Designing an antibody Fv against a Flavobacteriales ABM domain-containing protein

The starting design is an antibody Fv modelled against the strands and neighbouring helices of an ABM domain-containing protein from Flavobacteriales.

Target: MNRLYIVALFHFKENYLDEALQLLEKLVAGTRKEEGCLQYDLVEDVDNKGIFFLMELWETAELHRQHSASEHLSEFRKNAAPLFESSTEVYRGSKVF

Starting design: VH: QVQLVQSGAEVKKPGASVKVSCKASGYTSSIKSMNWMRQAPGQGLEWMGWIDAVIDEITYADKFQGRVTFTLDTSISTAYMELSRLRSDDTAVYYCARIDQRLGAFAYWGQGTLVTVSS VL: DVVMTQSPLSLPVTLGQPASISCRSSQSLLDGYFRTLLHWYLQKPGQSPQLLIYLASNRASGVPDRFSGSGSGTDFTLKISRVEAEDVGVYYCMQSVEFPYTFGQGTKLEIK

Here is the predicted structure of the unmutated complex.
């Protein structure tokens, strides 16, 4: 019951999708090596170009907070900021079934 | 309609404890988290900490560590903040508030509970 | 701790005139999901704080469009295009990027 589920919705500018995906690939690869990262998958919306879901599962909220200080997240943060079309949405949850 | 309703004003002597309640309504399920703030007379807002039953986390701001306790009773959707060893500088209005996850902000505030500590 | 610094702390304004409040943070308020976790609240006399602006620039439900927020990184601005009598109160910026969550000192807006 201590595992943290996160869904983040990213909306990128369509003309920068290749650059966004290159940055996300590096982020995903680095994050999957972190202690407590049980899932970290980028999923594309089936109908809307430029909309992606980051599907995360963390062993604990503390290990997710340590991820916030990681070098690969800092790199992503610096380089991806100008590529967004609109604000990111983030949802935190726990398993019900 | 989401509402947070707090217990009424209290007058306490130095050294006593106070327990403020915050009952949530208008949610489809019982609340699982709560933040607490206070505001001394004529002063700004100060975060005291939070309790989050989803991730089994309680965080107290350093200033209150050792004197404050947060609890949740999910059966009645009520959060509690207890502050012990009261001093005159604990006189303040105490607020409960909830973050709306989508907004990342305190979207829902209780009406406030005045706690007066005087000899 | 993230220090939030507001200016001015006192803001007398003539009815119908614009008003502007600055908020500066001691560090970036951008989180790992590219949200700018900077929010503005109004506390009217005798009331609880109410959310005005979330994520730097989005108006909360029911907030008139004369309120707008802007800024990024560490520098943020709240603007009121035409001040009305009901806008009187204390305005706070707040960060929710890391614990402890912190507020600016407050800006008291009053009609002169």
């Amino acid at each position: 019951m201590n595992r943290l589920y996160i869904v983040a919705l990213f909306h990128f500018k369509e003309n920068y999708l290749d650059e966004a995906l290159q940055l996300l690939e590096k982020l995903v690869a680095g994050t999957r090596k972190e202690e407590g990262c049980l899932q970290y998958d980028l999923v594309e919306d089936v109908d809307n170009k430029g909309i992606f879901f980051l599907m995360e599962l963390w062993e604990t909220a503390e290990l997710h907070r340590q991820h916030s200080a990681s070098e690969h997240l800092s790199e992503f943060r610096k380089n991806a900021a100008p590529l967004f079309e609109s604000s990111t949405e983030v949802y935190r949850g726990s398993k019900v079934f | 309609q989401v509402q947070l309703v707090q217990s009424g004003a209290e007058v306490k002597k130095p050294g006593a404890s106070v327990k403020v309640s915050c009952k949530a309504s208008g949610y489809t399920s019982s609340i699982k988290s709560m933040n607490w703030m206070r505001q001394a007379p004529g002063q700004g807002l100060e975060w005291m900490g939070w309790i989050d039953a989803v991730i089994d986390e309680i965080t107290y701001a350093d200033k209150f560590q050792g004197r404050v306790t947060f609890t949740l009773d999910t059966s009645i959707s009520t959060a509690y903040m207890e502050l012990s060893r009261l001093r005159s500088d604990d006189t303040a209005v105490y607020y409960c508030a909830r973050i709306d996850q989508r907004l990342g902000a305190f979207a829902y505030w209780g009406q406030g509970t005045l706690v007066t500590v005087s000899s | 701790d993230v220090v939030m610094t507001q200016s001015p702390l006192s803001l007398p304004v003539t009815l119908g005139q614009p008003a502007s409040i600055s908020c500066r943070s001691s560090q970036s308020l951008l989180d790992g999901y590219f949200r700018t976790l900077l929010h503005w609240y109004l506390q009217k006399p005798g009331q609880s704080p109410q959310l005005l602006i979330y994520l730097a620039s989005n108006r909360a439900s029911g907030v008139p469009d004369r309120f707008s927020g802007s800024g990024s990184g560490t520098d943020f601005t709240l603007k009121i295009s035409r001040v009305e009598a009901e806008d009187v109160g204390v305005y706070y910026c707040m960060q929710s990027v890391e614990f402890p969550y912190t507020f600016g000192q407050g800006t008291k807006l009053e009609i002169k």

Numbering is sequential along each chain; binder residues carry VH or VL, and all others belong to the target. All structures and binding effects here are computed rather than measured.

In CDR-L1, VL Y33 nestles among target I6, A8, F10, E56, H64 and V90, hydrogen bonding to E56, H64 and, through its backbone, T88. VL F34 and VL L30 lie against the helix bearing R77, and VL R35 rests on T88 and V90. In CDR-H2, VH D52 and VH E57 form salt bridges with R92 and R65, respectively. From CDR-H3, VH Q101 meets R92 and VH R102 meets Y91.

What does the substitution VL D31W do in CDR-L1?

Result: It is expected to hurt relative to the starting design. The aspartate only grazes R77, and the tryptophan candidate cannot be placed reliably. The large ring may be hard to accommodate, but no contacts confirm this.

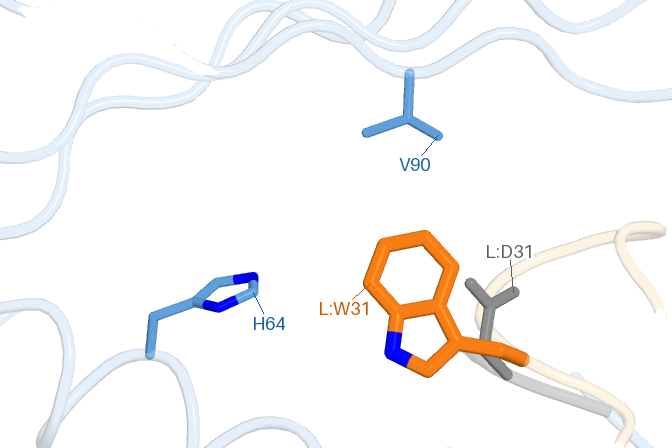
VL D31W laid onto the earlier pose, with the old side chain gray, the new one orange, and target H64 and V90 blue. Dashes in these pictures mark polar contacts in a single prediction; only those that persist from model to model count as bonds in the text.

How does VL Y33H fare together with VL N58Q in CDR-L2?

Result: The pair is predicted to be deleterious, and its pose is uncertain. Histidine is shorter than tyrosine and may fail to reach E56 and H64. VL N58 only brushes S87, though its share of the effect is unknown.

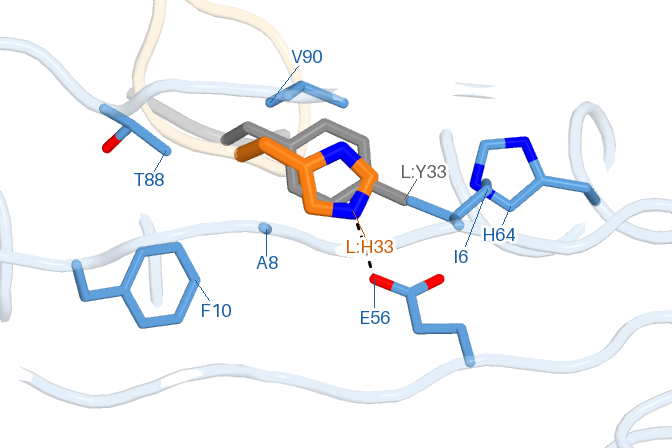
VL Y33H with target I6, A8, F10, E56, H64, T88 and V90.

What if VL Y33R and VL F34I replace two adjacent rings?

Result: This is expected to hurt, and no dependable pose emerges. Arginine plausibly suits the tyrosine's partly nonpolar pocket poorly, while isoleucine removes a ring that covers F76, R77, A80, A81 and F84. Either could contribute.

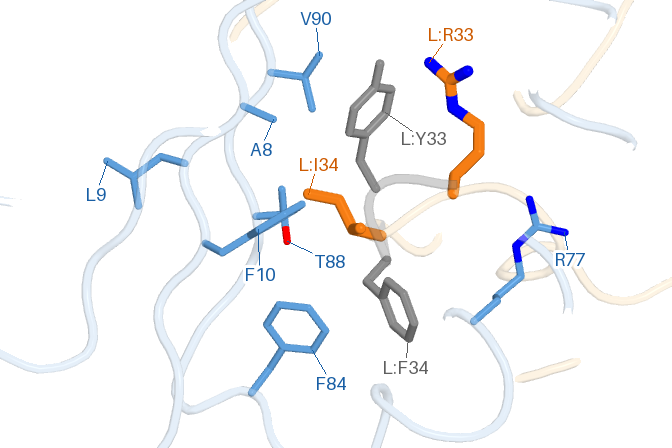
VL Y33R and VL F34I laid onto the earlier pose, with target A8, L9, F10, R77, F84, T88 and V90.

What happens with VL F34N alone?

Result: The substitution is predicted to be beneficial, and this candidate becomes the running best. Of the phenylalanine's partners, asparagine keeps only F84, while the backbone of VH V54 gains a hydrogen bond to N2. The local contacts do not explain the gain, but the ring appears dispensable.

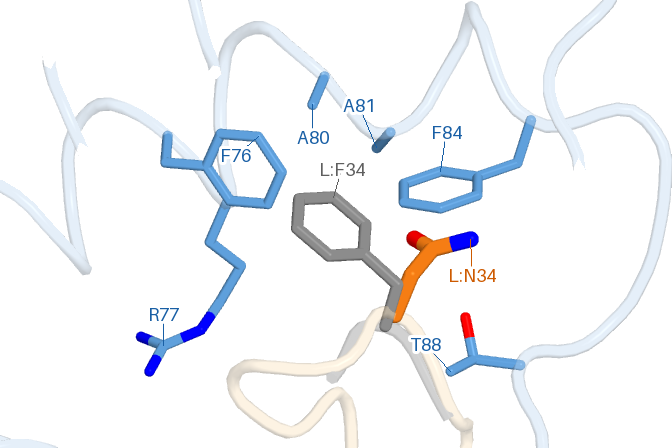
VL F34N with target F76, R77, A80, A81, F84 and T88.

How do VH R102K in CDR-H3 and VL G32S in CDR-L1 affect the running best?

Result: They are expected to help greatly, and both are carried forward. The arginine by now only skims Y91, whereas lysine lies against Y91 and E89, whose charge complements its own. Where glycine grazes L73, F76 and R77, serine fits against S68 and L73 and hydrogen bonds to S68. VH Q101 also gains contact with Y91, and VL N34 settles against R77, bonding to its backbone. Neither substitution can be credited alone.

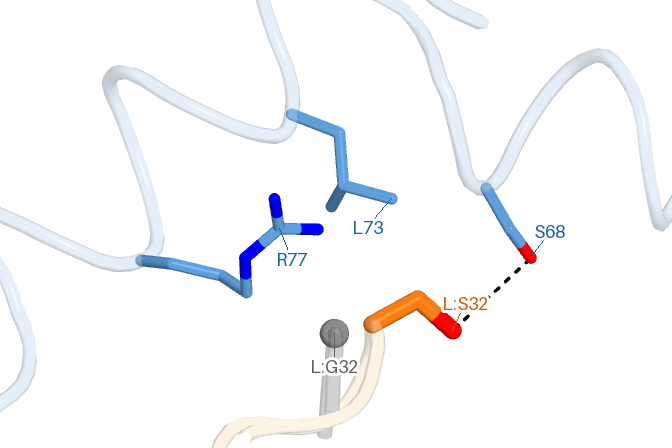
VL G32S with target S68, L73 and R77.

What follows from VH A53V in CDR-H2?

Result: A deleterious effect is predicted. Alanine has no steady target contact, and valine scarcely reaches N2. The salt bridge from VH D52 to R92 disappears, as do the contacts of VH V54 with S94 and VH K102 with E89. Valine's branching near the backbone may disturb the loop.

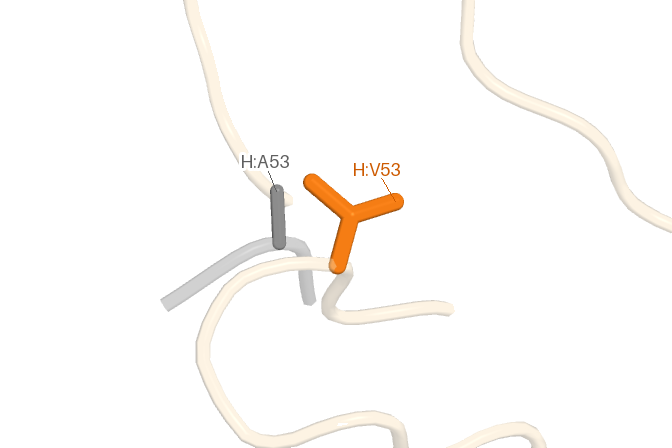
VH A53V, with no target residue close enough to draw.

What is the effect of exchanging an acid for its amide with VH D52N?

Result: It is expected to hurt badly. Aspartate pairs with R92, but the neutral asparagine holds no lasting target contact, and VH K102 loses E89. Because the two side chains are similar in size, the negative charge is probably what matters.

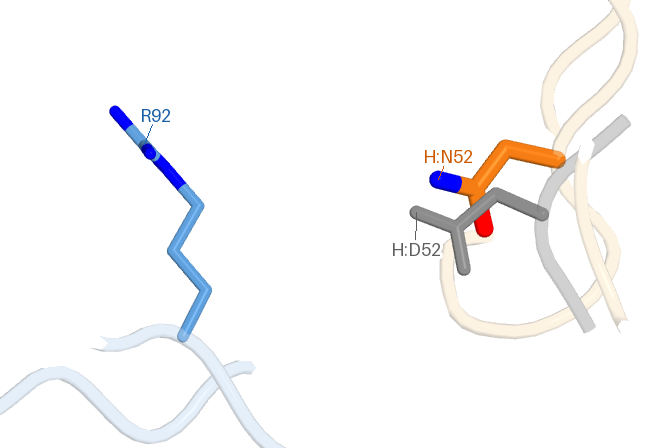
VH D52N with target R92.

How does a candidate with VH Q101M and VL N34S compare?

Result: It is predicted to be strongly deleterious. Methionine still touches R92 but loses glutamine's hydrogen bond to that residue's backbone and its contact with Y91. Serine keeps F84 but gives up R77, including the backbone bond. Packing also loosens at VL S32 and VL Y33. Both amides may serve as anchors, though their effects are not separated.

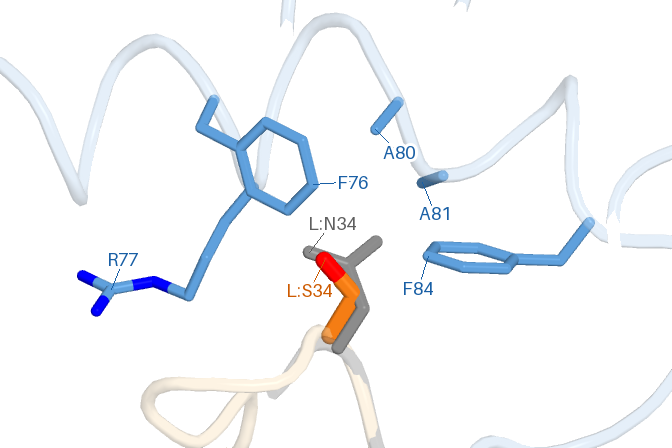
VL N34S with target F76, R77, A80, A81 and F84.

What about VL R35N combined with VL N58Q?

Result: The combination is expected to hurt considerably. Arginine spans T88 and V90; the shorter asparagine stays on T88 and bonds to its backbone but loses V90. VL Q58 drops the faint contact with S87, and VH K102 loses E89. The new hydrogen bond apparently cannot offset these losses.

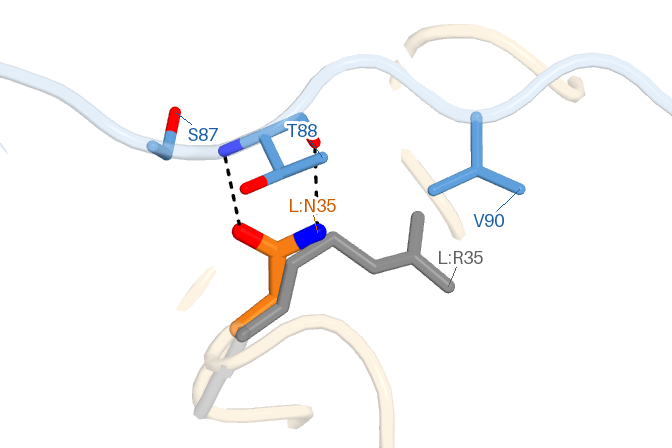
VL R35N with target S87, T88 and V90.

What does VH D56Y do in CDR-H2?

Result: This substitution is predicted to be deleterious. Tyrosine rests against N2, which aspartate only brushes, so the contacts offer no clear explanation. Losing the negative charge or exposing a large ring could be responsible.

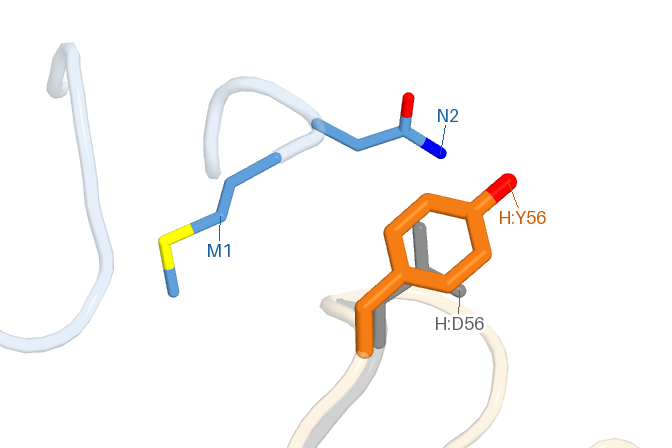
VH D56Y with target M1 and N2.

And VH E57Y, one position along?

Result: It is expected to hurt substantially. Tyrosine lies against R65 but cannot reproduce glutamate's salt bridge, and VH K102 again loses E89. This suggests that R65 needs an opposite charge more than a surface to lean on.

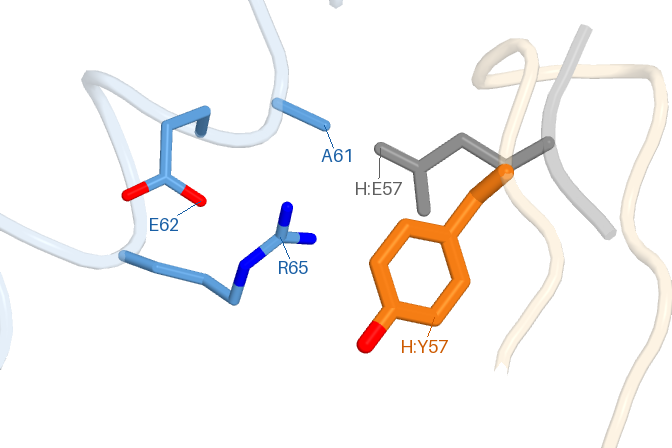
VH E57Y with target A61, E62 and R65.

How does VL R35Q fare alongside VL L55N in CDR-L2?

Result: A strongly deleterious effect is predicted, with a pose too uncertain for new contacts to be read. The arginine covers T88 and V90, while the leucine just reaches S87. Both candidates that replace VL R35 do poorly, which points to that residue without isolating it.

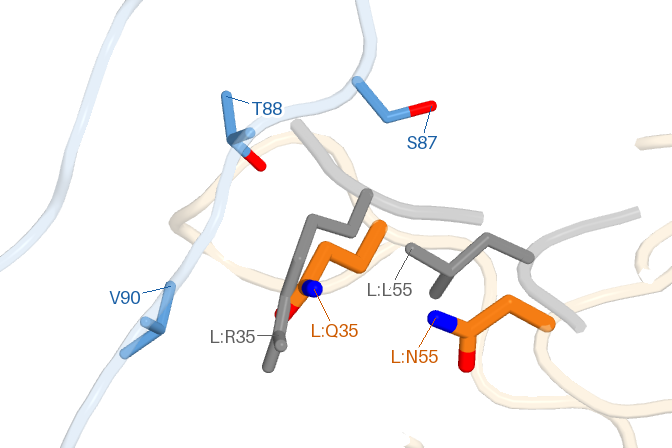
VL R35Q and VL L55N with target S87, T88 and V90.

What happens when VH V54M accompanies VH K102N?

Result: Together they are expected to hurt greatly. Methionine keeps valine's contact with S94, adds G93 and bonds through its backbone to N2. Asparagine hydrogen bonds to Y91 but lacks lysine's contact with E89. Elsewhere, VH D52 loses its salt bridge and VH Q101 loses Y91, which may outweigh the additions.

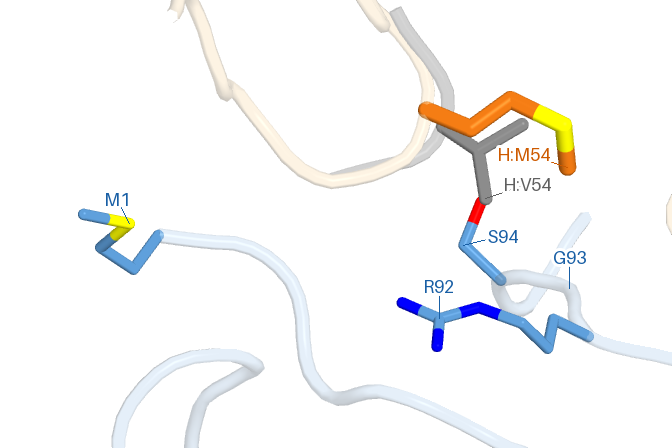
VH V54M with target M1, R92, G93 and S94.

What does VH A53L do?

Result: It is predicted to be neutral, so the alanine stays. Like valine, leucine adds only a glancing contact with N2, but the salt bridge from VH D52 survives. Since leucine is larger, valine's cost probably comes from shape rather than size.

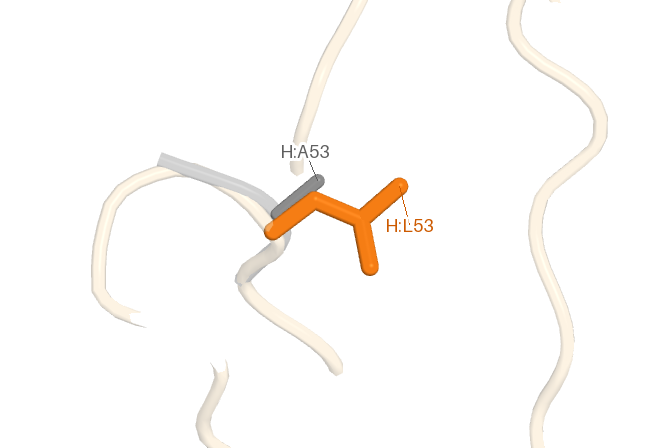
VH A53L, with no target residue near enough to show.

How do VH S33E in CDR-H1 and VH F106L in CDR-H3 affect the design?

Result: They are expected to help, and both join the running best. Neither position contacts the target steadily before or after, though VH V54 shifts from S94 to R92. The contacts leave the gain unexplained; an indirect effect on loop shape or electrostatics is possible.

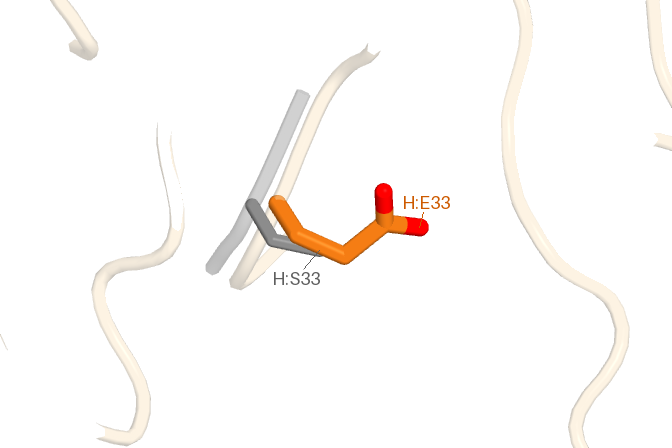
VH S33E, with no target residue close enough to draw.

What comes of pairing VH D56T with VH E57P?

Result: The pair is predicted to be highly deleterious, and the candidate has no trustworthy pose. In the running best, VH D56 hydrogen bonds to N2 and VH E57 pairs with R65. Both charges are removed, and proline may also distort the loop.

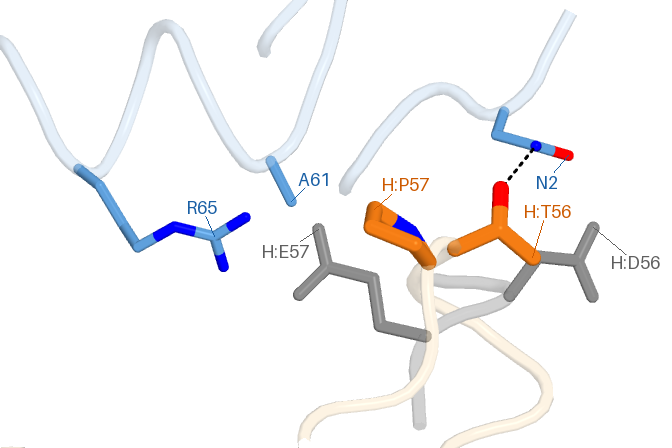
VH D56T and VH E57P with target N2, A61 and R65.

The best design overall carries VH S33E, VH R102K, VH F106L, VL G32S and VL F34N. It is predicted to bind far better than the start, with a confidently modelled interface.

Final design: VH: QVQLVQSGAEVKKPGASVKVSCKASGYTSSIKEMNWMRQAPGQGLEWMGWIDAVIDEITYADKFQGRVTFTLDTSISTAYMELSRLRSDDTAVYYCARIDQKLGALAYWGQGTLVTVSS VL: DVVMTQSPLSLPVTLGQPASISCRSSQSLLDSYNRTLLHWYLQKPGQSPQLLIYLASNRASGVPDRFSGSGSGTDFTLKISRVEAEDVGVYYCMQSVEFPYTFGQGTKLEIK

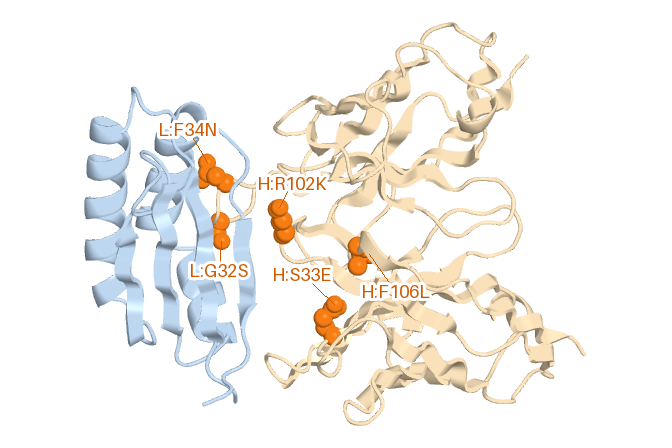
The final complex, with the target pale blue, the binder pale orange and side chains that differ from the start as orange spheres.

Against this target, the predictions favor an acidic CDR-H2, with VH D52 facing R92, VH E57 facing R65 and VH D56 bonding to N2. In CDR-H3, they favor an amide at VH 101 for the R92 backbone and lysine at VH 102 beside E89 and Y91. In CDR-L1, they favor VL Y33 in its pocket, flanked by small polar residues, VL S32 for S68 and VL N34 for the R77 backbone, with the long VL R35 across T88 and V90. Several of these preferences rest on paired substitutions, as does that for VH E33 and VH L106 outside the contact surface.

The predictions argue against removing the CDR-H2 acids, placing bulky rings at VL 31 or VH 56, or putting valine at VH 53. They favor keeping the salt bridges over trading them for extra contacts.